The target is a protein-tyrosine-phosphatase from Gammaproteobacteria.

Target sequence: MKLLFVCLGNICRSPSAEAIYRSAFQSEGVTLDSAGTGSWHIGKAPDSRMLATLASHGVDASDLRARQFTAADFVQHDLIIVMDEQNRRDVERLRPAGDHTPVRLLLSYSNEYSGDVIDPYYEAQDGFELCFAQIQSGCSGLWEQIKQ

Starting minibinder, the first template: VSAREREIRRAAREAGEELKRRRREARRRNGPSALYTEEAMAAVREAIELLSKKLGLSPKEKNRLIHLLMRELQ

Here is the predicted structure of the unmutated complex.
């Protein structure tokens, strides 16, 4: 199974989801990737504040680099996981004709949180811990679904 | 589209035009650089915060503004 995590910039939320899933929920036959719907940060490492938050929880995302989501990603992945409703709209705009690849909100897999994962890039410092908690909860529930 | 959505779109376009103008001026003086990119993103965050307060944006509306402005600036 090929999982793709998608947010706006691919420097906070979606690389955190990739790294958290990779670190805590390793599984044979599952490949992980992340991308952004915007082009702002292409080639950059994750935000240093997010890296510090992840590291404090034992998660290393320092190898990841931002890339842009494209229509080819629908064909190349089995499931696309978005962080918020706007991500879903932006991703759906690029869906090729006849493609049926599922696009799901990450927190639809959480039994603790609902709605959108906070975008900590545009929030005060304490948004990074909430972002981590939301993503961990969503990734845990996603793993439970996939392993069945 | 609602009157509120049109207001948010207008704010994104106006802020986007000003930020694009500043980006072109900075590129003319300094050339394309990583340092300008960091300043540009700081200006974007500041604009979003000021507009969020001025318009009394809900979290969902703020997220909408963020996405519209970033699209303007791509």
């Amino acid at each position: 199974m090929k999982l793709l995590f998608v947010c706006l910039g691919n420097i906070c939320r979606s690389p955190s989801a990739e790294a958290i899933y990779r670190s805590a929920f390793q599984s044979e036959g599952v490949t992980l990737d992340s991308a952004g719907t915007g082009s702002w940060h292409i080639g950059k490492a994750p935000d240093s504040r997010m890296l510090a938050t992840l590291a404090s929880h034992g998660v290393d995302a320092s190898d990841l680099r931002a890339r842009q989501f494209t229509a080819a990603d629908f064909v190349q992945h089995d499931l696309i996981i978005v962080m918020d409703e706007q991500n879903r709209r932006d991703v759906e705009r690029l869906r090729p004709a006849g493609d049926h690849t599922p696009v799901r909100l990450l927190l639809s897999y959480s039994n603790e949180y609902s709605g959108d994962v906070i975008d900590p890039y545009y929030e005060a410092q304490d948004g990074f811990e909430l972002c981590f908690a939301q993503i961990q909860s969503g990734c845990s529930g996603l793993w439970e679904q996939i392993k069945q | 589209v609602s009157a509120r959505e049109r207001e948010i779109r207008r704010a994104a376009r106006e802020a986007g035009e000003e930020l694009k103008r500043r980006r072109r001026e900075a590129r003319r003086r300094n050339g394309p650089s990583a340092l300008y990119t960091e300043e540009a993103m700081a200006a974007v965050r500041e604009a979003i915060e000021l507009l969020s307060k001025k318009l009394g944006l809900s979290p969902k509306e703020k997220n909408r503004l963020i996405h519209l402005l970033m699209r303007e600036l791509q």

Every structure and every effect on binding described here is a computational prediction, not a measurement.

The first mutant is p.Arg23Tyr/p.Met41Phe/p.Arg64Glu/p.Arg71Met. In the binder, Arg23 grazes target Trp40, while Met41 rests against target Trp40, His41 and Tyr121. Binder Arg64 hydrogen-bonds to target Gln86, and it and Arg71 lie near target Arg89 and Arg93, respectively. Predicted affinity decreases relative to the template. No reliable bound arrangement emerges, so any benefit from easing charge repulsion cannot be separated from the cost of the other changes.

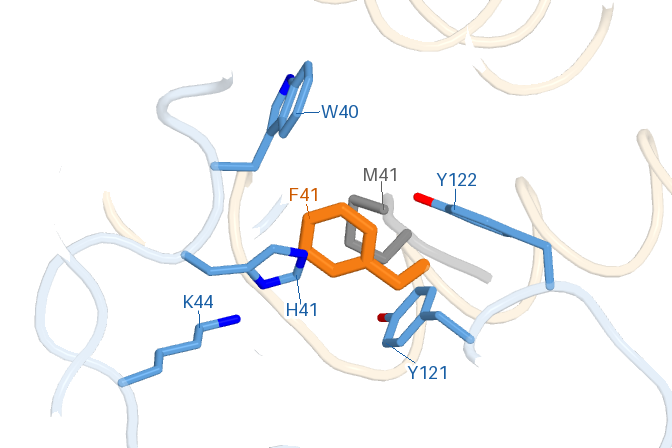
Binder p.Met41Phe near target Trp40, His41 and Tyr121, with the old side chain gray, the new one orange and target residues blue. Dashes in these pictures mark polar contacts in a single prediction; the description keeps to bonds found in a majority of the models.

In p.Arg23Met/p.Lys62Arg/p.Arg71His/p.Leu73Val, two more helix 3 positions come into play. Binder Lys62 forms a salt bridge with target Glu123 and a hydrogen bond to the Tyr122 backbone, while Leu73 touches target Trp40. Modelled binding trails that of the template. The mutant's placement is uncertain, and although arginine preserves the charge at position 62, its individual effect is unknown.

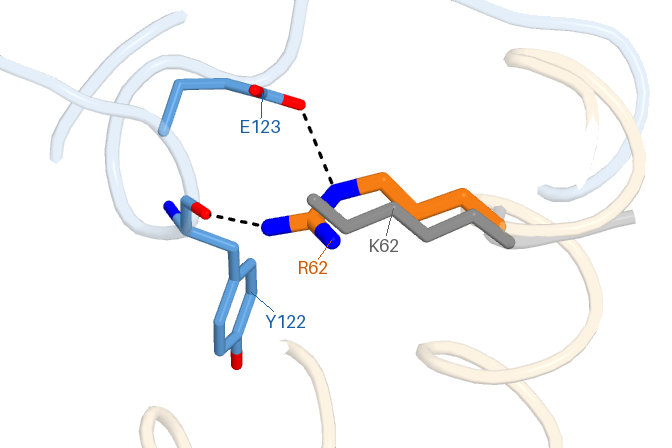
Binder p.Lys62Arg beside target Tyr122 and Glu123.

The substitution p.Met70Leu alters a helix 3 residue that lies against target Trp40. The computed outcome is negative for binding. There is no dependable model of the new contacts, but branched leucine may fit the indole ring less well than the longer, more flexible methionine.

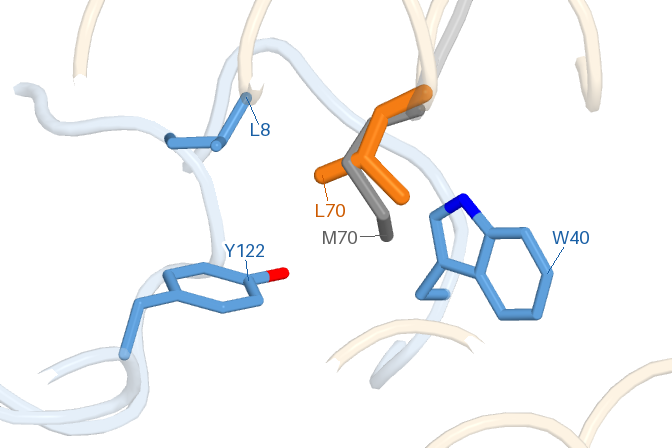
Binder p.Met70Leu with target Leu8, Trp40 and Tyr122.

Mutant p.Met41Val/p.Lys62Met/p.Asn63His/p.Gln74Ala revisits Met41 and Lys62. It also replaces Asn63, which hydrogen-bonds to target Asp84, and Gln74, which touches target Trp40. It is predicted to be a large setback. The binder has no well-defined position, and losing the lysine's salt bridge is only one plausible cause.

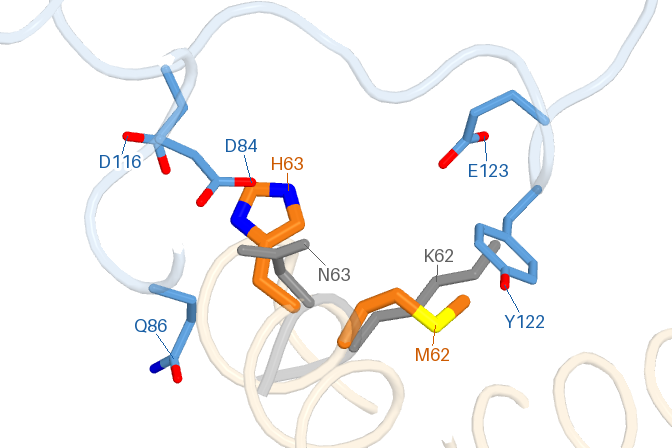
Binder p.Asn63His and p.Lys62Met, overlaid on the template's pose, near target Asp84, Tyr122 and Glu123.

With p.Gln74Tyr, only the binder's C-terminal contact with target Trp40 is changed. The calculation suggests poorer binding. An aromatic ring might seem a natural partner for tryptophan, but the complex is too uncertain to explain the result.

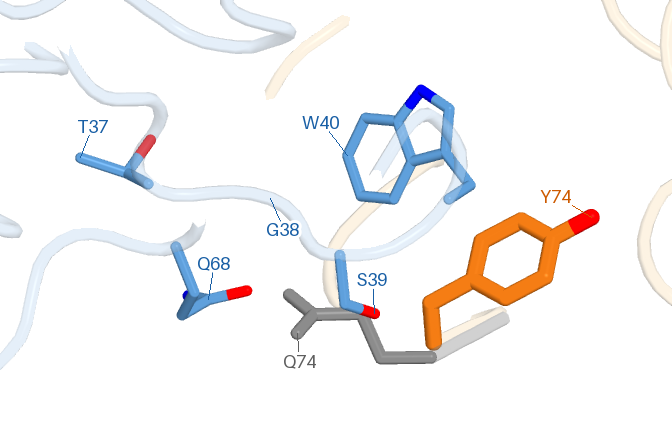
Binder p.Gln74Tyr near target Ser39, Trp40 and Gln68.

Next, p.Arg23Asn/p.Asn63Leu/p.Arg64Asn/p.Arg71Glu changes the three binder arginines near target Trp40, Arg89 and Arg93, along with the partner of target Asp84. Predicted affinity falls sharply, and no trustworthy docking results. Leucine's side chain cannot hydrogen-bond to Asp84, a loss that may help outweigh any improvement in charge matching.

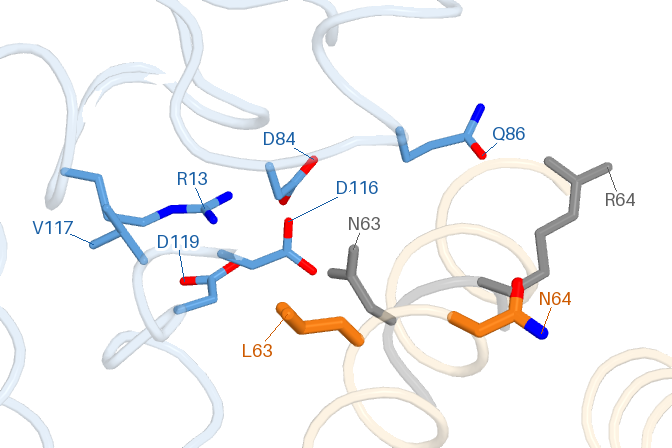
Binder p.Asn63Leu and p.Arg64Asn with target Asp84, Gln86 and Asp116.

The substitution p.Tyr36Met falls in the loop between binder helices 1 and 2, where the tyrosine makes no consistent target contact. Modelled binding far surpasses that of the template, and this mutant becomes the new template. Met36 settles against target Trp40, and its backbone hydrogen-bonds to target Lys44. A flexible hydrophobic side chain probably fits where the rigid ring could not, letting the loop's main chain approach too.

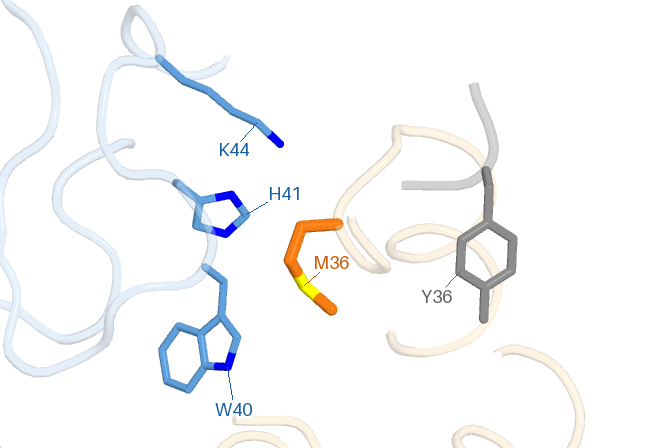
Binder p.Tyr36Met near target Trp40, His41 and Lys44, with the old binder overlaid on the new pose.

Mutant p.Asn30Arg/p.Met36Tyr/p.Met41Phe/p.Met70Leu changes Asn30, which has no regular partner, and three methionines. Met36 and Met70 both touch target Trp40, while Met41 now meets target His41 and Tyr121. The computed outcome is strongly negative for binding. The geometry is unresolved, but the result agrees with the single substitutions, which favored methionine at both 36 and 70.

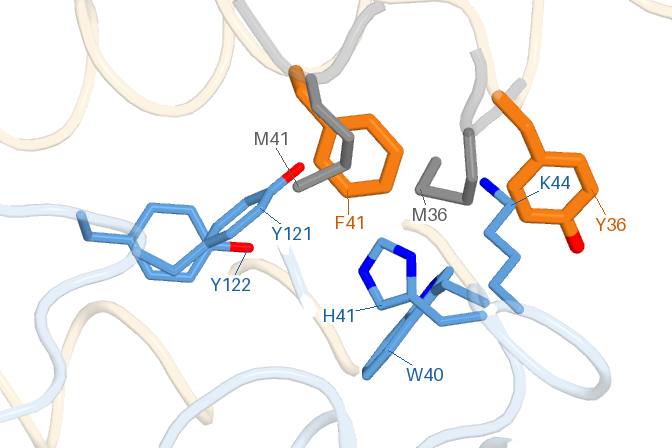
Binder p.Met41Phe and p.Met36Tyr with target Trp40, His41, Lys44 and Tyr121.

In p.Glu17Arg/p.Arg22Ala/p.Leu35Asn/p.Glu49Ala, the original residues span helix 1, the loop and helix 2, and none steadily contacts the target. This is a predicted improvement, and all four substitutions enter the template. Binder Asn35 nestles among target Trp40, His41, Ile42 and Lys44, hydrogen-bonding to the backbones of His41 and Ile42. Binder Met36 gains a main-chain hydrogen bond with target Trp40, and Arg71 a salt bridge with target Asp90. An amide suits exposed backbone, making Asn35 a plausible contributor, though this mutant does not isolate it.

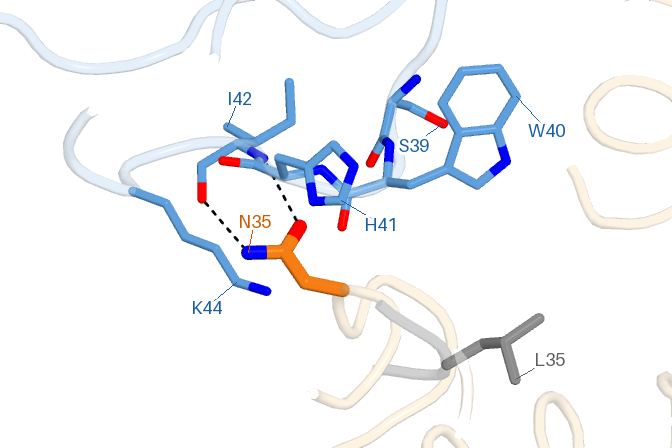
Binder p.Leu35Asn near target Trp40, His41, Ile42 and Lys44, with the old binder overlaid on the new pose.

The substitution p.Asn63Lys replaces the helix 3 amide that hydrogen-bonds to target Asp84. The calculation suggests much poorer binding, with no settled placement of the binder. Lysine looks attractive beside an aspartate, but this site may depend more on asparagine's short reach and bonding geometry than on opposite charge.

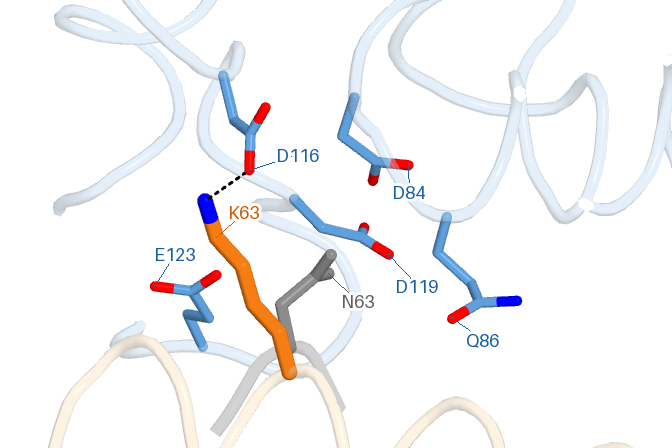
Binder p.Asn63Lys among target Asp84, Asp116 and Asp119.

Mutant p.Ala26Glu/p.Arg27Gln changes two helix 1 residues with no lasting target contact. Predicted affinity increases relative to the template, and both are carried forward. Neither new residue engages the target, so direct contacts do not explain the gain. An effect on helix stability or overall charge is possible.

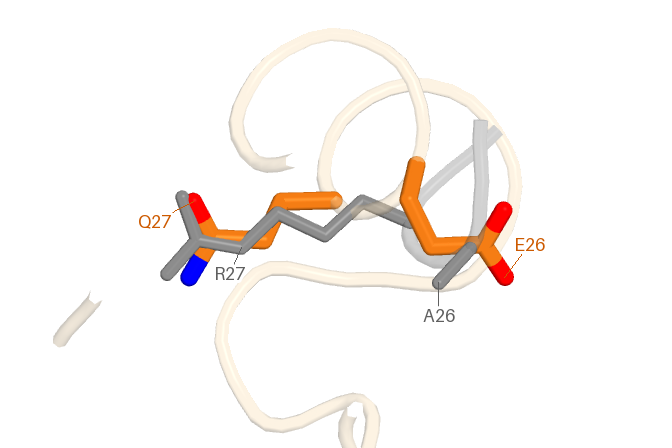
Binder p.Ala26Glu/p.Arg27Gln, with no target residue close enough to draw.

With p.Asn35Phe, an aromatic ring replaces the loop amide that bonds to the backbones of target His41 and Ile42. Modelled binding trails the template's. Phe35 still touches target His41 and Lys44, but those hydrogen bonds disappear, as does one that the template makes from the Leu73 backbone to target Trp40. Hydrophobic bulk seems a poor substitute for polar pairing here.

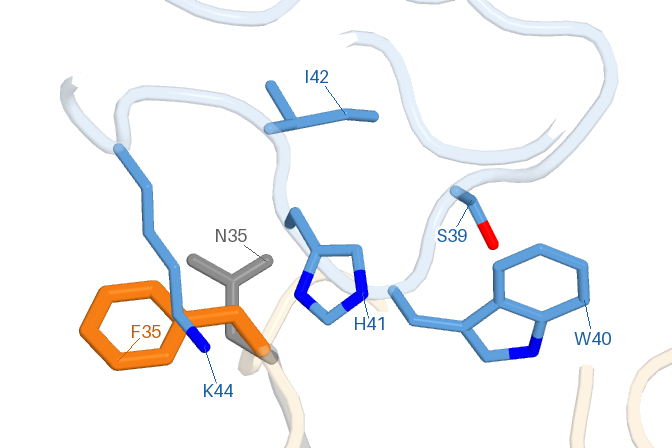
Binder p.Asn35Phe beside target Trp40, His41, Ile42 and Lys44.

Mutant p.Met36Tyr/p.Met41Asp/p.Asn63Lys/p.His67Tyr changes two methionines that meet target aromatic rings and both partners of target Asp84, namely Asn63 and His67. His67 also leans on target Leu8 and Gln86. The computed outcome is strongly negative, and the binding mode is unclear. Tyr36 and Lys63 have each been disfavored already, and Asp41 may add the cost of placing a charge against aromatic surface.

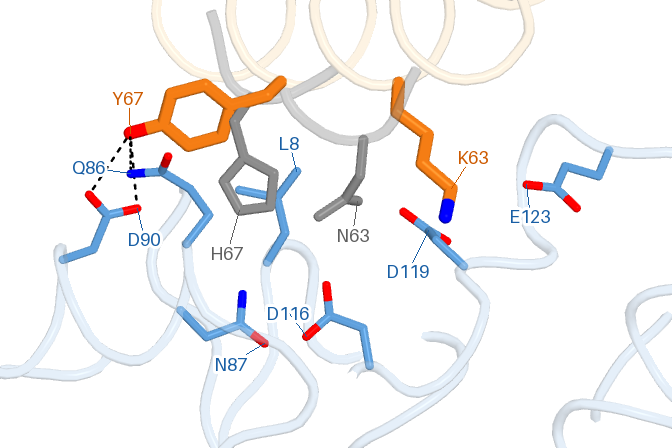
Binder p.His67Tyr and p.Asn63Lys with target Leu8, Gln86, Asp90 and Asp116.

In p.Met36Asn/p.Ile48Tyr, the loop methionine on target Trp40 changes together with a helix 2 isoleucine on target Tyr122. A major setback is expected. No convincing complex emerges; asparagine may give up hydrophobic contact, tyrosine may crowd its neighbor, or both.

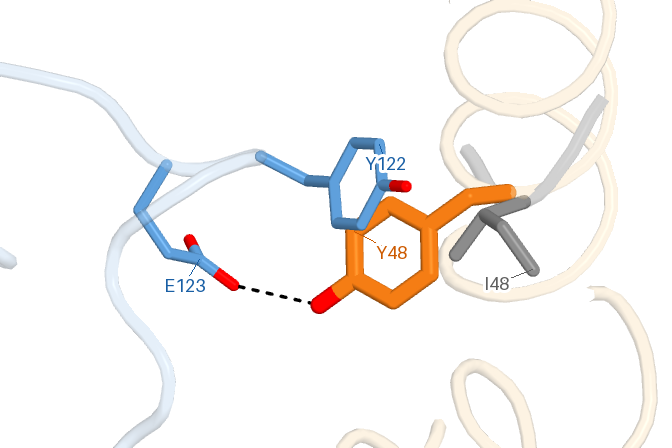
Binder p.Ile48Tyr next to target Tyr122 and Glu123.

The substitution p.Ser33Thr adds a methyl group to a loop residue with no stable target partner. The calculation suggests essentially unchanged binding, and the template keeps serine. Thr33 finds no partner either, which probably explains why the small change matters little.

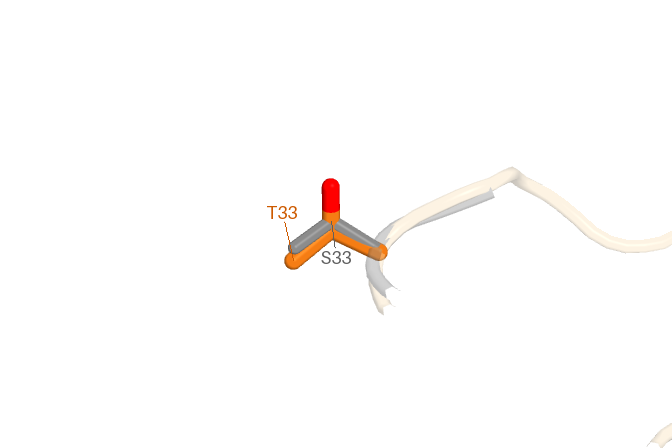
Binder p.Ser33Thr, with no target residue near enough to show.

With p.Met70Trp, a large ring system replaces the helix 3 methionine against target Trp40. Predicted affinity drops steeply. Binder Trp70 still touches Trp40 and adds a hydrogen bond to target Tyr122, but the bond from the binder's Leu73 backbone to Trp40 is lost. Since leucine is also disfavored, the site seems to need methionine's slender, adaptable shape.

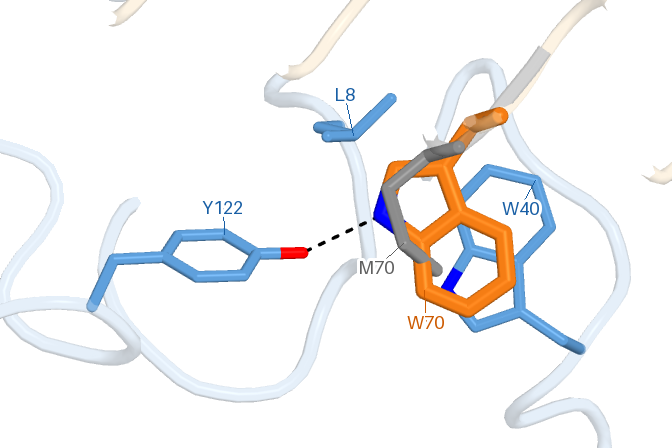
Binder p.Met70Trp with target Leu8, Trp40 and Tyr122.

Mutant p.Asn35Ser/p.Val44Ala/p.Asn63His/p.Arg71His replaces both hydrogen-bonding asparagines, a valine that brushes target Tyr122, and the arginine near target Arg93. Modelled binding falls far behind the template's. Ser35 and Ala44 make no steady contacts, His63 meets target Asp116 in place of Asp84, and His71 skims target Trp40. Binder Met36 loses its hold on target Trp40 and Lys44, while Met41 gains contact with Trp40 and His67 bonds to target Asp90. Together these changes suggest that the binder shifts and its loop disengages.

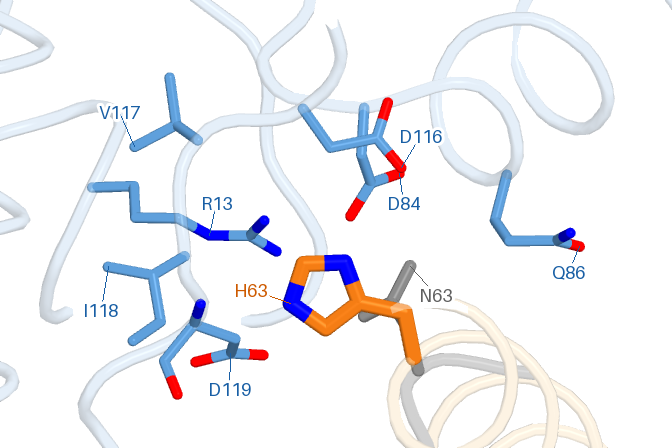
Binder p.Asn63His near target Asp84, Gln86 and Asp116.

The best design overall is p.Glu17Arg/p.Arg22Ala/p.Ala26Glu/p.Arg27Gln/p.Leu35Asn/p.Tyr36Met/p.Glu49Ala. It is predicted to bind far better than the starting minibinder, and its interface is modelled with confidence.

Final sequence: VSAREREIRRAAREAGRELKRARREEQRRNGPSANMTEEAMAAVREAIALLSKKLGLSPKEKNRLIHLLMRELQ

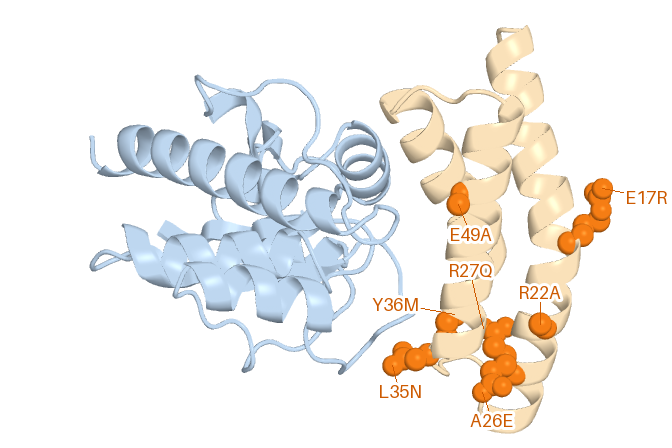
The whole final complex, with the target pale blue, the binder pale orange and side chains that differ from the start as orange spheres.

The predictions favor a binder that holds target Trp40 and its neighbors with both the loop and helix 3. That means flexible methionines at binder positions 36 and 70, and an asparagine at 35 to pair with the backbones of target His41 and Ile42. They also favor a short, neutral hydrogen-bond donor, Asn63, facing target Asp84.

The rest of the modelled interface is supported less directly. Binder Met41, Arg45, Ile48 and Ile66 cover target Tyr121 and Tyr122, Lys62 pairs with target Glu123, and Arg64 and His67 meet target Gln86, but none of these is tested alone. Positions outside the interface can matter too, as binder 26 and 27 jointly suggest.

The predictions argue against tyrosine at binder 36 or 74, phenylalanine at 35, leucine or tryptophan at 70, and lysine at 63. Mutants that remove the like-charge pairings at binder 64 or 71 all fare worse, though always alongside other substitutions. On this surface, side-chain shape and backbone hydrogen bonding appear to be better guides than added bulk or simple charge matching.